The binder covers a patch of small ribosomal subunit protein bS16, from the Parcubacteria group, where strands bearing hydrophobic side chains are bordered by loops and short helical stretches rich in lysine and arginine. It is a 69-residue minibinder with two helices.

Target sequence: MLVIRLARIGRKNSPAFRLVVQEKTQAPKAAAKEILGHYNPLLKDRKDQLKIHAERVKYWLSVGAQTSNTVHNMLVETGVISAPKRRSVKSKKKATTAETEKKAEEPKKAEVKEVKTT

Starting binder: QEKEDKLKLFADVMLDSYENEYDYLLYLYKNSSGKKAKKIKKEMKKFLKYMPKEFIKQYLFYYNHLKNQ

Computed backbone of the complex, before any changes:
Amino acid sequence: MLVIRLARIGRKNSPAFRLVVQEKTQAPKAAAKEILGHYNPLLKDRKDQLKIHAERVKYWLSVGAQTSNTVHNMLVETGVISAPKRRSVKSKKKATTAETEKKAEEPKKAEVKEVKTT
Amino acid sequence: QEKEDKLKLFADVMLDSYENEYDYLLYLYKNSSGKKAKKIKKEMKKFLKYMPKEFIKQYLFYYNHLKNQ
């Protein structure tokens, strides 16, 4: 099963990520089938911070590669794909009205990790 | 506003990358037995203990980076 995922490549206190396509059963940091972009939030030039190879991403999606919600939403926001954003929690669909302000200010990142760990 | 959006993207990417690492460990654990499974389970417990601390550390690092721009 092919997945498009983010792989951390940066050192401690130098976060950097690659967007890669690989088999889901591979280690995230192992050799990828292809590098599809990068996210380097510390780069001085803003245009270099997030780069996505749109044509290559679209190709791998067309052959059935899957994405996490974070990757999917990133592709939507950058205009690589035209699709609705995906929700982080499925059951929140019925409580959507109450959650909009929470996602704007809460440390959702810690909660997502917590949910996955418990 | 722009800084908050950058911080949110950074946090989302960090969490997604940690989830990928944990999911790989879980895959290895489910496909192992005996001493291998025991070793992988110890790695999973260690990951769950230390990754929240590492996330907070990296989040604050990037927050300070944005503040100092």

Every structure and every effect on binding here is a model's prediction, not a measurement. Each mutant is built on the working design, the best so far, and compared with it. Replacements are always in the binder, and three-letter names denote target residues unless marked as the binder's.

## Mutant 1

Problem: What follows from changing aspartate 16 to lysine, glutamate 21 to isoleucine, tyrosine 24 to phenylalanine and tyrosine 62 to lysine? The aspartate hydrogen-bonds to Ser68 and touches Leu6 and Thr70, while the glutamate grazes Pro28 and Lys29. The tyrosines cover Thr25 through Pro28, and Pro41 and Leu42, respectively.

Solution: The mutant is computed to be strongly unfavorable, with no reliable placement on the target. Adding two lysines against a basic protein may contribute.

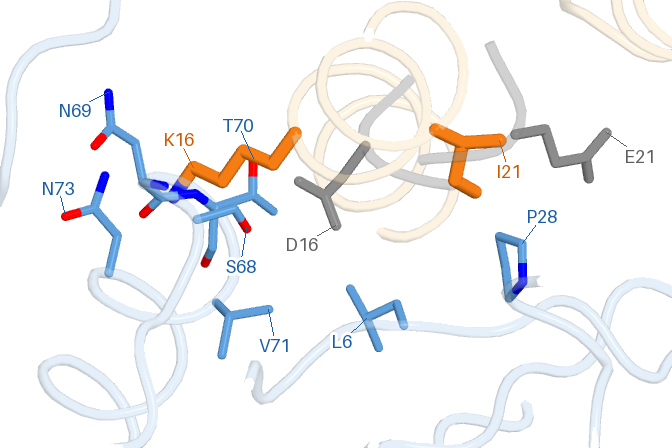
Aspartate 16 to lysine and glutamate 21 to isoleucine, laid onto the earlier pose near Leu6, Pro28 and Ser68, with old side chains gray, new ones orange and target residues blue. The close-ups each come from a single predicted structure, whose polar contacts are dashed; the discussion ignores those that don't recur across predictions.

## Mutant 2

Problem: How does the binder fare with lysine 6 to histidine, aspartate 16 to leucine and glutamate 21 to lysine? The original lysine brushes Tyr39, Arg46 and Gln49, the aspartate bonds to Ser68, and the glutamate skims Pro28.

Solution: It is far inferior by the score. Histidine meets Arg46 and the new lysine barely reaches Pro28. Leucine touches Leu6 but cannot bond to Ser68, a plausible cost alongside the loss of two negative charges.

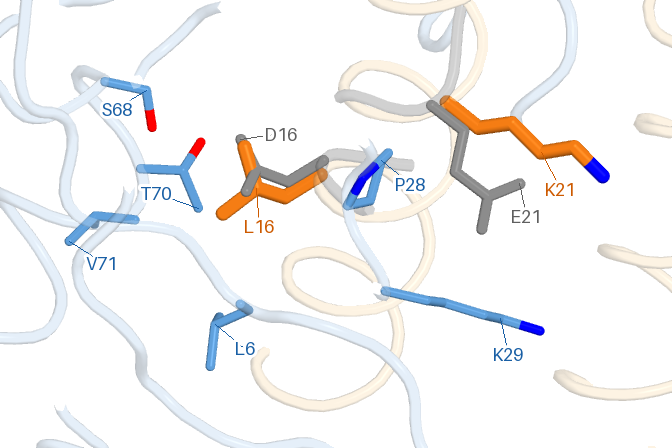
Aspartate 16 to leucine and glutamate 21 to lysine, with Leu6, Pro28 and Ser68.

## Mutant 3

Problem: What about aspartate 16 to tyrosine, leucine 48 to serine and proline 52 to valine? Only the aspartate has steady contacts, with Leu6, Ser68 and Thr70.

Solution: The combination is expected to hurt. Tyrosine lies against Leu6, Ser68 and Val71 without the hydrogen bond, and the other two stay clear. The binder shifts, perhaps to accommodate the ring, gaining a salt bridge to Arg8 but losing a bond to the Leu6 backbone.

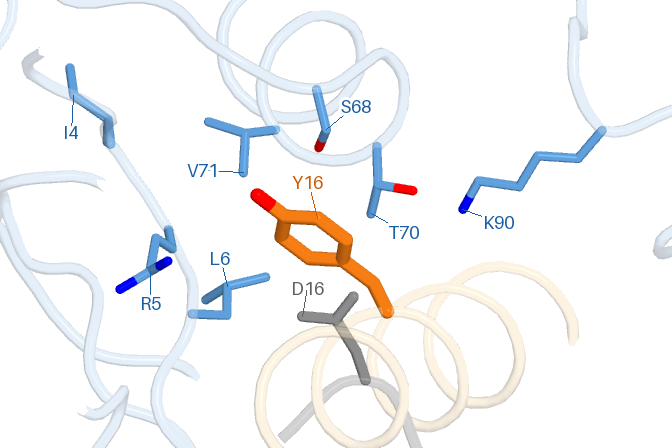
Aspartate 16 to tyrosine, with Leu6, Ser68, Thr70 and Val71.

## Mutant 4

Problem: What comes of serine 17 to valine, asparagine 20 to aspartate and leucine 26 to glutamate? The serine touches Phe17, the asparagine meets Arg5 and Pro28 and bonds to the Leu6 backbone, and the leucine makes no lasting contact.

Solution: These replacements are predicted to stabilize the complex, and this becomes the working design. Valine reaches both Leu6 and Phe17, aspartate forms a salt bridge with Arg5, and glutamate stays off the target. Fuller hydrophobic packing and charge pairing probably both contribute.

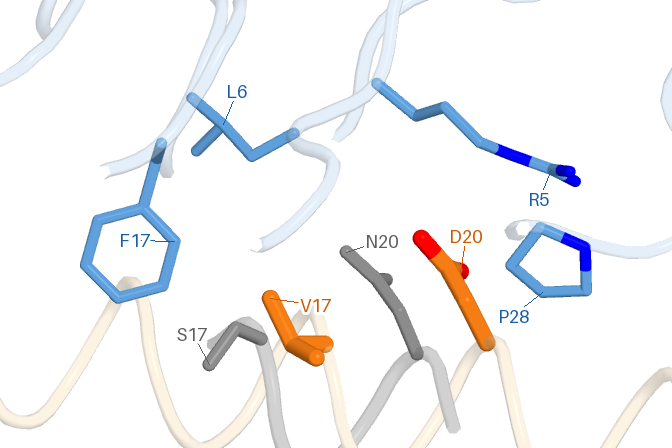
Serine 17 to valine and asparagine 20 to aspartate, with Arg5, Leu6 and Phe17.

## Mutant 5

Problem: What is the effect of lysine 6 to proline, aspartate 12 to glutamate, leucine 15 to phenylalanine and tyrosine 59 to glutamate? The lysine now bonds to the Lys44 backbone and touches Arg46. The others rest on Thr70, Lys90 and Glu111, respectively.

Solution: The set is computed to be unfavorable. Proline keeps only Arg46, the Thr70 and Lys90 contacts fade, and position 59 disengages. Proline, lacking a backbone NH, may also disturb the first helix.

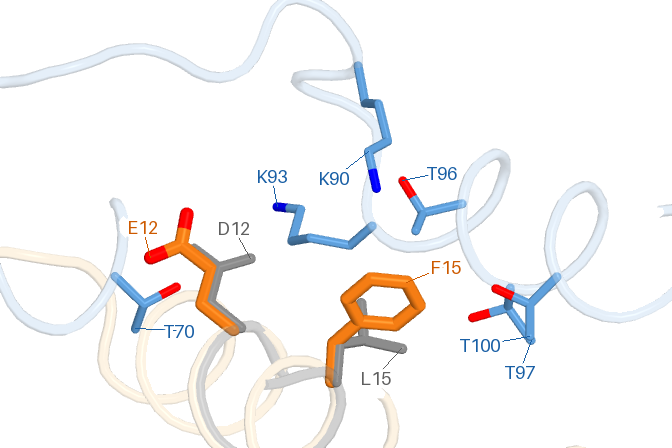
Aspartate 12 to glutamate and leucine 15 to phenylalanine near Thr70 and Lys90, with the old binder laid onto the new pose.

## Mutant 6

Problem: Where do phenylalanine 10 to alanine and leucine 15 to proline lead? The ring sits among Pro15, Phe17 and Pro41, its backbone bonded to Tyr39, and the leucine touches Lys90.

Solution: The pair is predicted to destabilize the complex severely, and no trustworthy pose emerges. Alanine would leave a hydrophobic patch uncovered, and proline could kink the helix. Either might suffice.

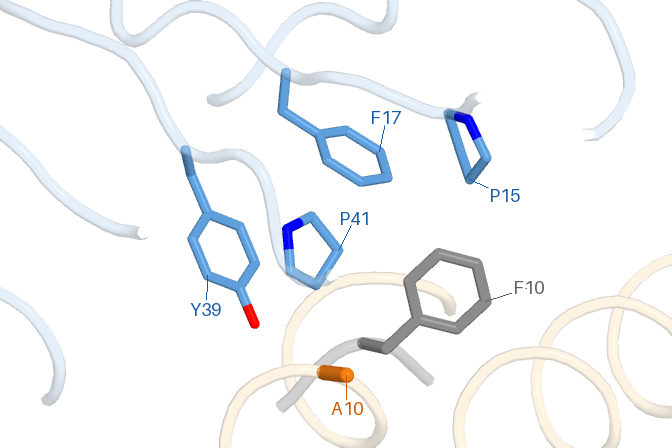
Phenylalanine 10 to alanine, with Pro15, Phe17, Tyr39 and Pro41.

## Mutant 7

Problem: What happens with glutamate 4 to lysine and tyrosine 59 to arginine? The glutamate has no regular partner, and the tyrosine leans on Glu111.

Solution: The mutant is about level by the score and is not kept. Neither new side chain engages the target, which suggests that the Glu111 contact is dispensable and that positive charge is tolerated away from the interface.

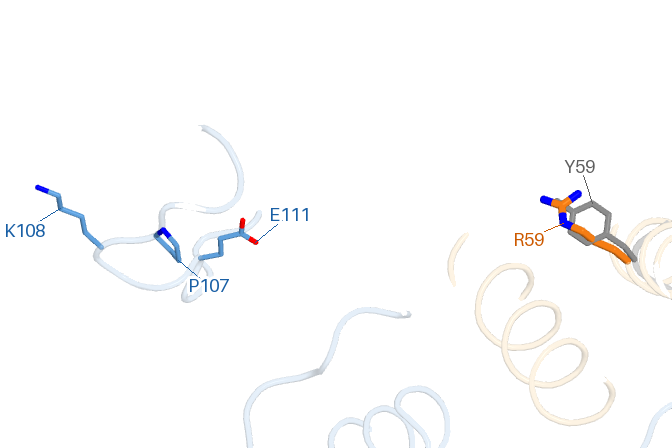
Tyrosine 59 to arginine, with Pro107, Lys108 and Glu111.

## Mutant 8

Problem: How do asparagine 31 to lysine, serine 33 to glycine, isoleucine 56 to phenylalanine and glutamine 58 to glutamate perform? Only the glutamine engages the target, bonding to Arg8 and the Lys12 backbone.

Solution: They are computed to be roughly neutral, so the working design stands. Glutamate, the only newcomer in contact, makes a salt bridge with Arg8. Lost bonds to the Lys12 backbone and, elsewhere, Tyr39 may offset it.

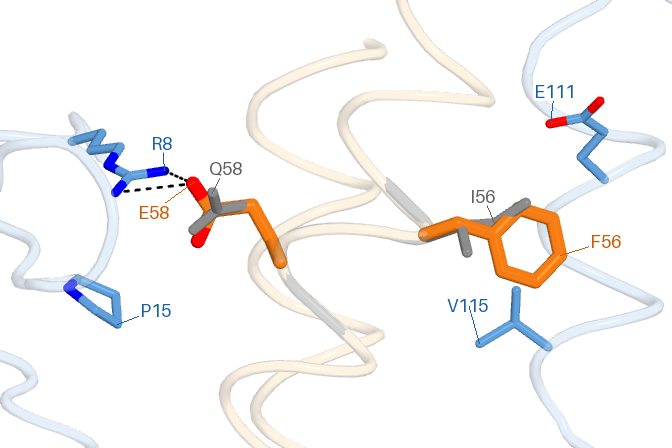
Glutamine 58 to glutamate and isoleucine 56 to phenylalanine, with Arg8, Pro15 and Glu111, the old binder laid onto the new pose.

## Mutant 9

Problem: What results from lysine 8 to glutamine, serine 33 to glycine, glutamate 54 to aspartate and lysine 57 to serine? The first three lack steady contacts, and the last lies near Lys12.

Solution: This mutant is superior by the score and becomes the working design. Aspartate pairs with Arg8, serine just grazes Lys12, and positions 8 and 33 remain free. Binder Gln58 moves its hydrogen bonds to Asn13. The likely gain is a new salt bridge together with relief of repulsion between lysines.

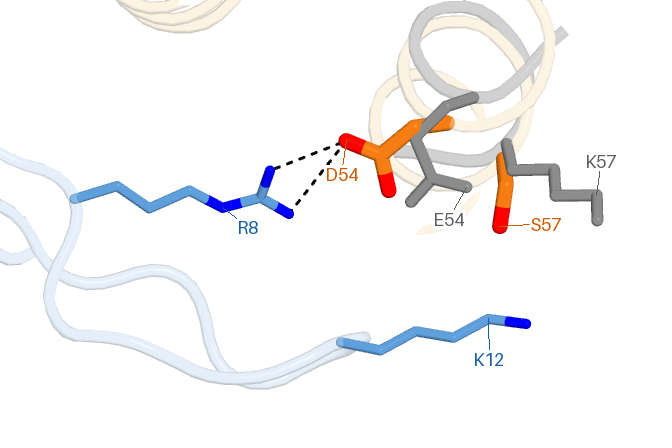
Glutamate 54 to aspartate and lysine 57 to serine, with Arg8 and Lys12.

## Mutant 10

Problem: What do phenylalanine 10 to methionine, aspartate 23 to tryptophan and glutamine 58 to aspartate do? The phenylalanine covers Pro15, Phe17 and Pro41, the original aspartate is unpartnered, and the glutamine touches Lys12 and bonds to Asn13.

Solution: Together they are expected to hurt. Tryptophan finds Lys24 and Thr25, but methionine trades Phe17 for Tyr39. The new aspartate pairs with Arg8 while binder Asp54 lets go, so that bridge seems merely to change hands.

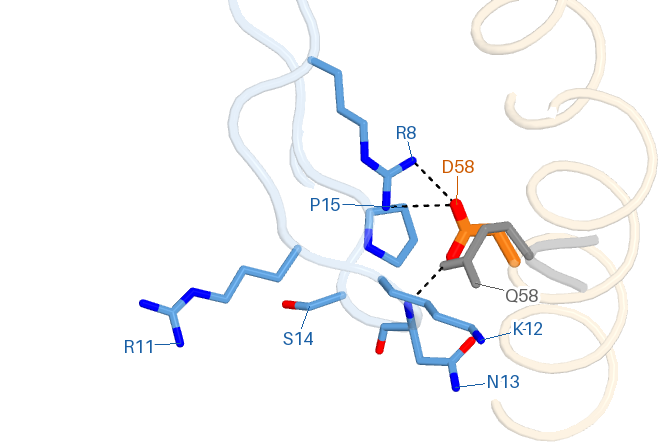
Glutamine 58 to aspartate, with Arg8, Lys12 and Asn13.

## Mutant 11

Problem: How does the complex respond to aspartate 16 to arginine, glutamine 58 to tyrosine and phenylalanine 61 to isoleucine? The aspartate bonds to Ser68, the glutamine to Asn13, and the phenylalanine spans Asn13, Pro15 and Leu42.

Solution: A large destabilization is predicted. Arginine loses the Ser68 bond and approaches Lys92, which probably repels it. Tyrosine keeps a bond to the Asn13 backbone, but isoleucine reaches only Asn13, and the Arg5 salt bridge disappears.

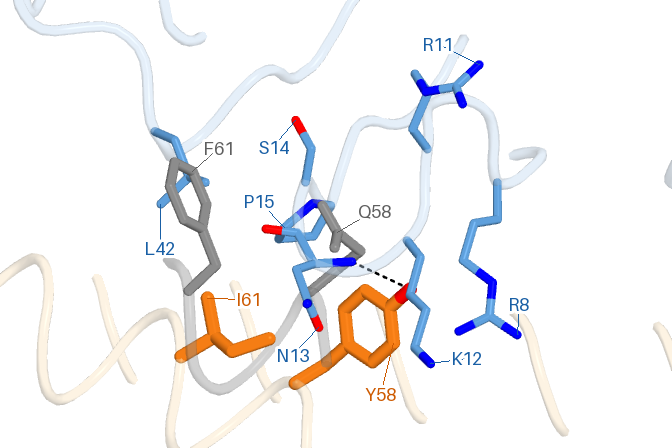
Glutamine 58 to tyrosine and phenylalanine 61 to isoleucine, with Asn13, Pro15 and Leu42.

## Mutant 12

Problem: What is the outcome of tyrosine 27 to glutamine and aspartate 54 to methionine? The tyrosine rests on Thr25, and the aspartate pairs with Arg8.

Solution: The mutant is inferior by the score. Glutamine keeps Thr25 and adds a bond to its backbone, whereas uncharged methionine leaves the interface. The missing salt bridge is the likelier cause.

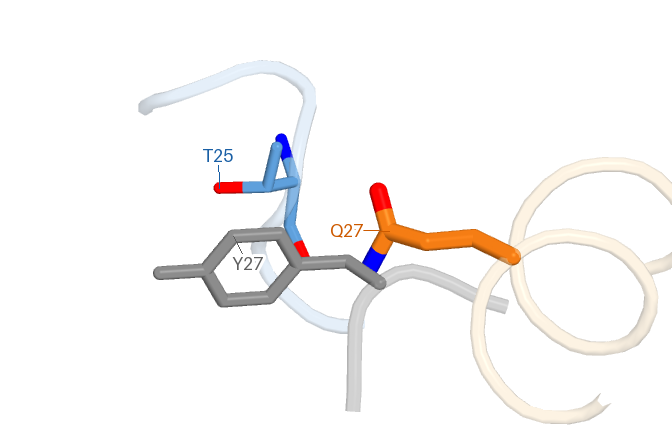
Tyrosine 27 to glutamine, with Thr25.

## Mutant 13

Problem: What follows from methionine 14 to leucine, aspartate 16 to lysine, aspartate 20 to asparagine and aspartate 54 to serine? The methionine touches Phe17, and the aspartates bond to Ser68, Arg5 and Arg8, respectively.

Solution: The change is computed to be highly unfavorable. Leucine retains Phe17, but lysine only lies against Ser68 and Thr70, and both salt bridges vanish. Stripping three acids from a face that meets a basic target probably explains it.

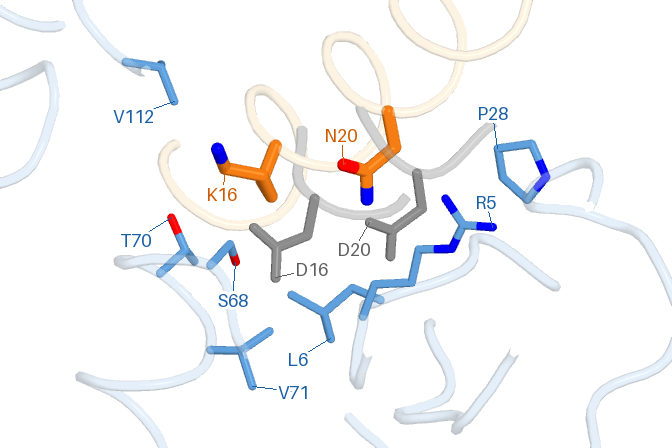
Aspartate 16 to lysine and aspartate 20 to asparagine, with Arg5, Ser68 and Thr70.

## Mutant 14

Problem: What about phenylalanine 10 to lysine with aspartate 16 to glutamate? The ring contacts Pro15, Phe17 and Pro41, and the aspartate contacts Ser68 and Thr70.

Solution: This pair is expected to hurt badly. Glutamate bonds to both Ser68 and Thr70, so suspicion falls more on lysine, which loses Phe17 and brings a charge to a hydrophobic patch. Binder Gln58 and Phe61 also lose contacts.

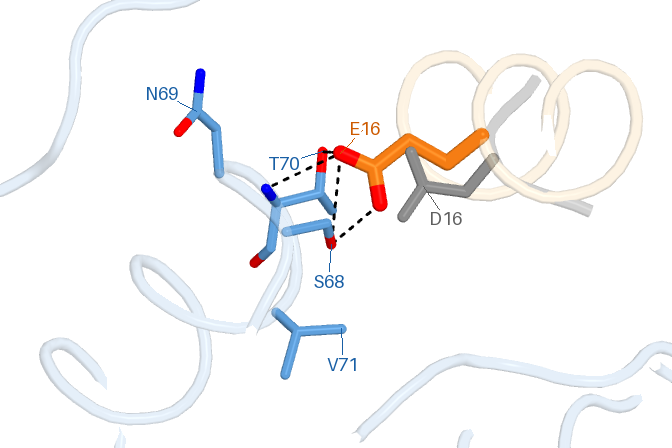
Aspartate 16 to glutamate, with Ser68 and Thr70.

## Mutant 15

Problem: How do lysine 6 to arginine, leucine 9 to isoleucine, glutamate 21 to methionine and aspartate 54 to glutamate fare? The lysine bonds to the Lys44 backbone, the leucine touches Tyr39, the glutamate skims Pro28, and the aspartate pairs with Arg8.

Solution: They are predicted to destabilize the complex. Arginine adds bonds to the Pro41 and Leu43 backbones, isoleucine keeps Tyr39, and methionine settles on Pro28. The new glutamate misses Arg8, however, suggesting that length matters at position 54 as well as charge.

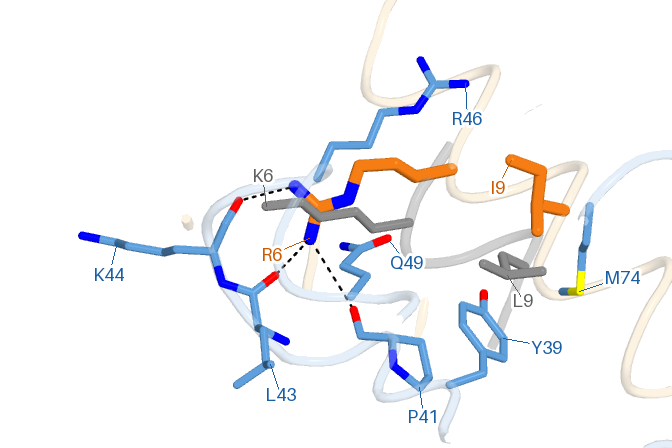
Lysine 6 to arginine and leucine 9 to isoleucine, with Tyr39, Pro41, Leu43 and Lys44.

## Mutant 16

Problem: What comes of phenylalanine 10 to glycine, aspartate 16 to tyrosine and valine 17 to glutamine? The phenylalanine and valine share Phe17, the valine also touches Leu6, and the aspartate bonds to Ser68.

Solution: The mutant is far inferior by the score, and its position on the target is uncertain. It presumably gives up too much hydrophobic surface, and glycine may also loosen the helix.

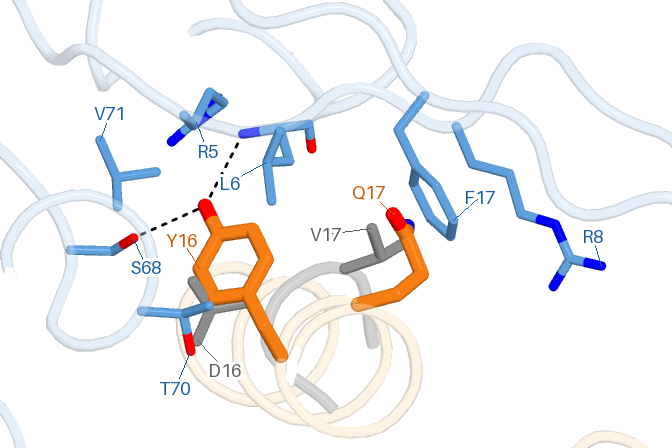
Aspartate 16 to tyrosine and valine 17 to glutamine, with Leu6, Phe17 and Ser68.

## Mutant 17

Problem: What is the effect of phenylalanine 61 to tyrosine and glutamine 69 to glutamate? The ring meets Asn13, Pro15 and Leu42, and the glutamine brushes Leu42 through Lys44.

Solution: The result is computed to be unfavorable. Tyrosine bonds to the Asn13 backbone but leaves Pro15, and glutamate disengages. The binder shifts and loses bonds to the Leu42 and Lys44 backbones, which may outweigh the gain.

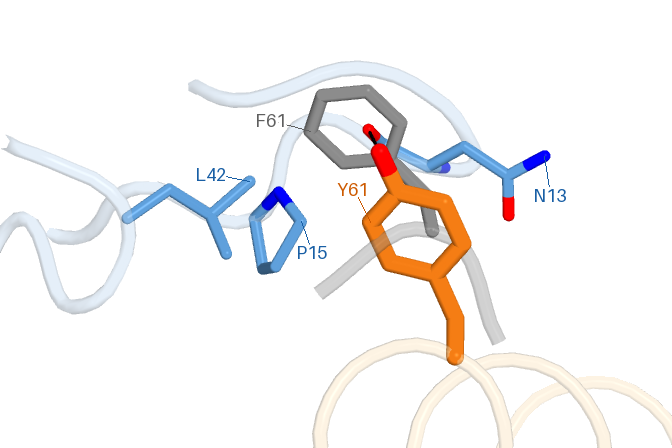
Phenylalanine 61 to tyrosine, with Asn13, Pro15 and Leu42.

## Mutant 18

Problem: What happens with glutamine 1 to serine and proline 52 to valine? Neither original residue contacts the target consistently.

Solution: The pair is expected to help and is carried forward. Neither replacement engages the target, though binder Lys6 and Glu21 settle against Arg46 and Pro28 as the pose shifts. The contacts offer no direct explanation.

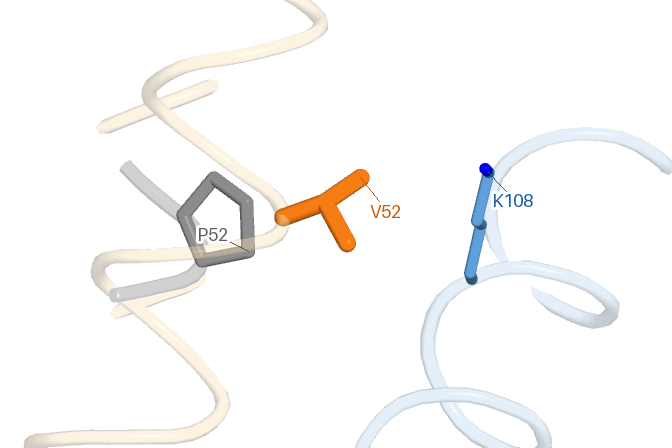
Proline 52 to valine, with Lys108.

## What the predictions favor

Mutant 18, which also carries the replacements of mutants 4 and 9, is the best design overall. It is far superior to the start by the score, and its interface is confidently predicted.

Final binder: SEKEDKLQLFADVMLDVYEDEYDYLEYLYKNSGGKKAKKIKKEMKKFLKYMVKDFISQYLFYYNHLKNQ

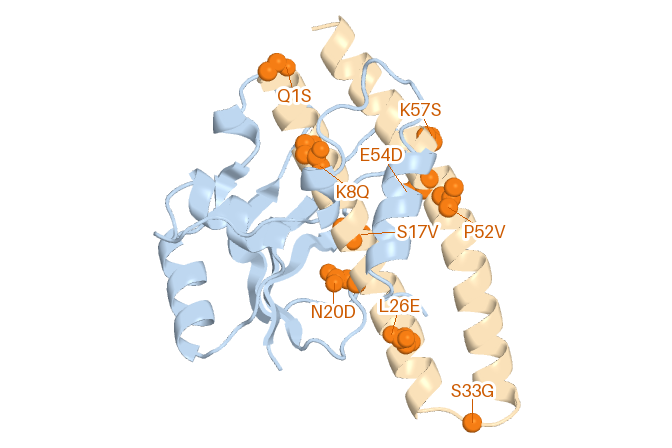
The final complex, with the target pale blue, the binder pale orange and side chains that differ from the start as orange spheres.

Because replacements came in groups, each position's role is an inference. The predictions favor a hydrophobic center on the first helix, with binder Leu9, Phe10, Val13, Met14 and Val17 covering the target's Leu6, Pro15, Phe17, Tyr39 and Pro41. Beside it, the binder's aromatic Tyr24 covers the Thr25 to Pro28 loop, while its Phe61, Tyr62 and His65 gather around the target's Leu42.

Around that center they favor short acids: binder Asp16 for the hydroxyls of Ser68 and Thr70, binder Asp20 for Arg5, and binder Asp54 for Arg8. Neutral polar side chains suit the Lys12 and Asn13 loop, with serine at position 57 and glutamine at 58.

The predictions argue against replacing the binder's Phe10 or these aspartates, putting proline in the first helix, and placing positive charge at positions 16 or 57, near the target's own lysines.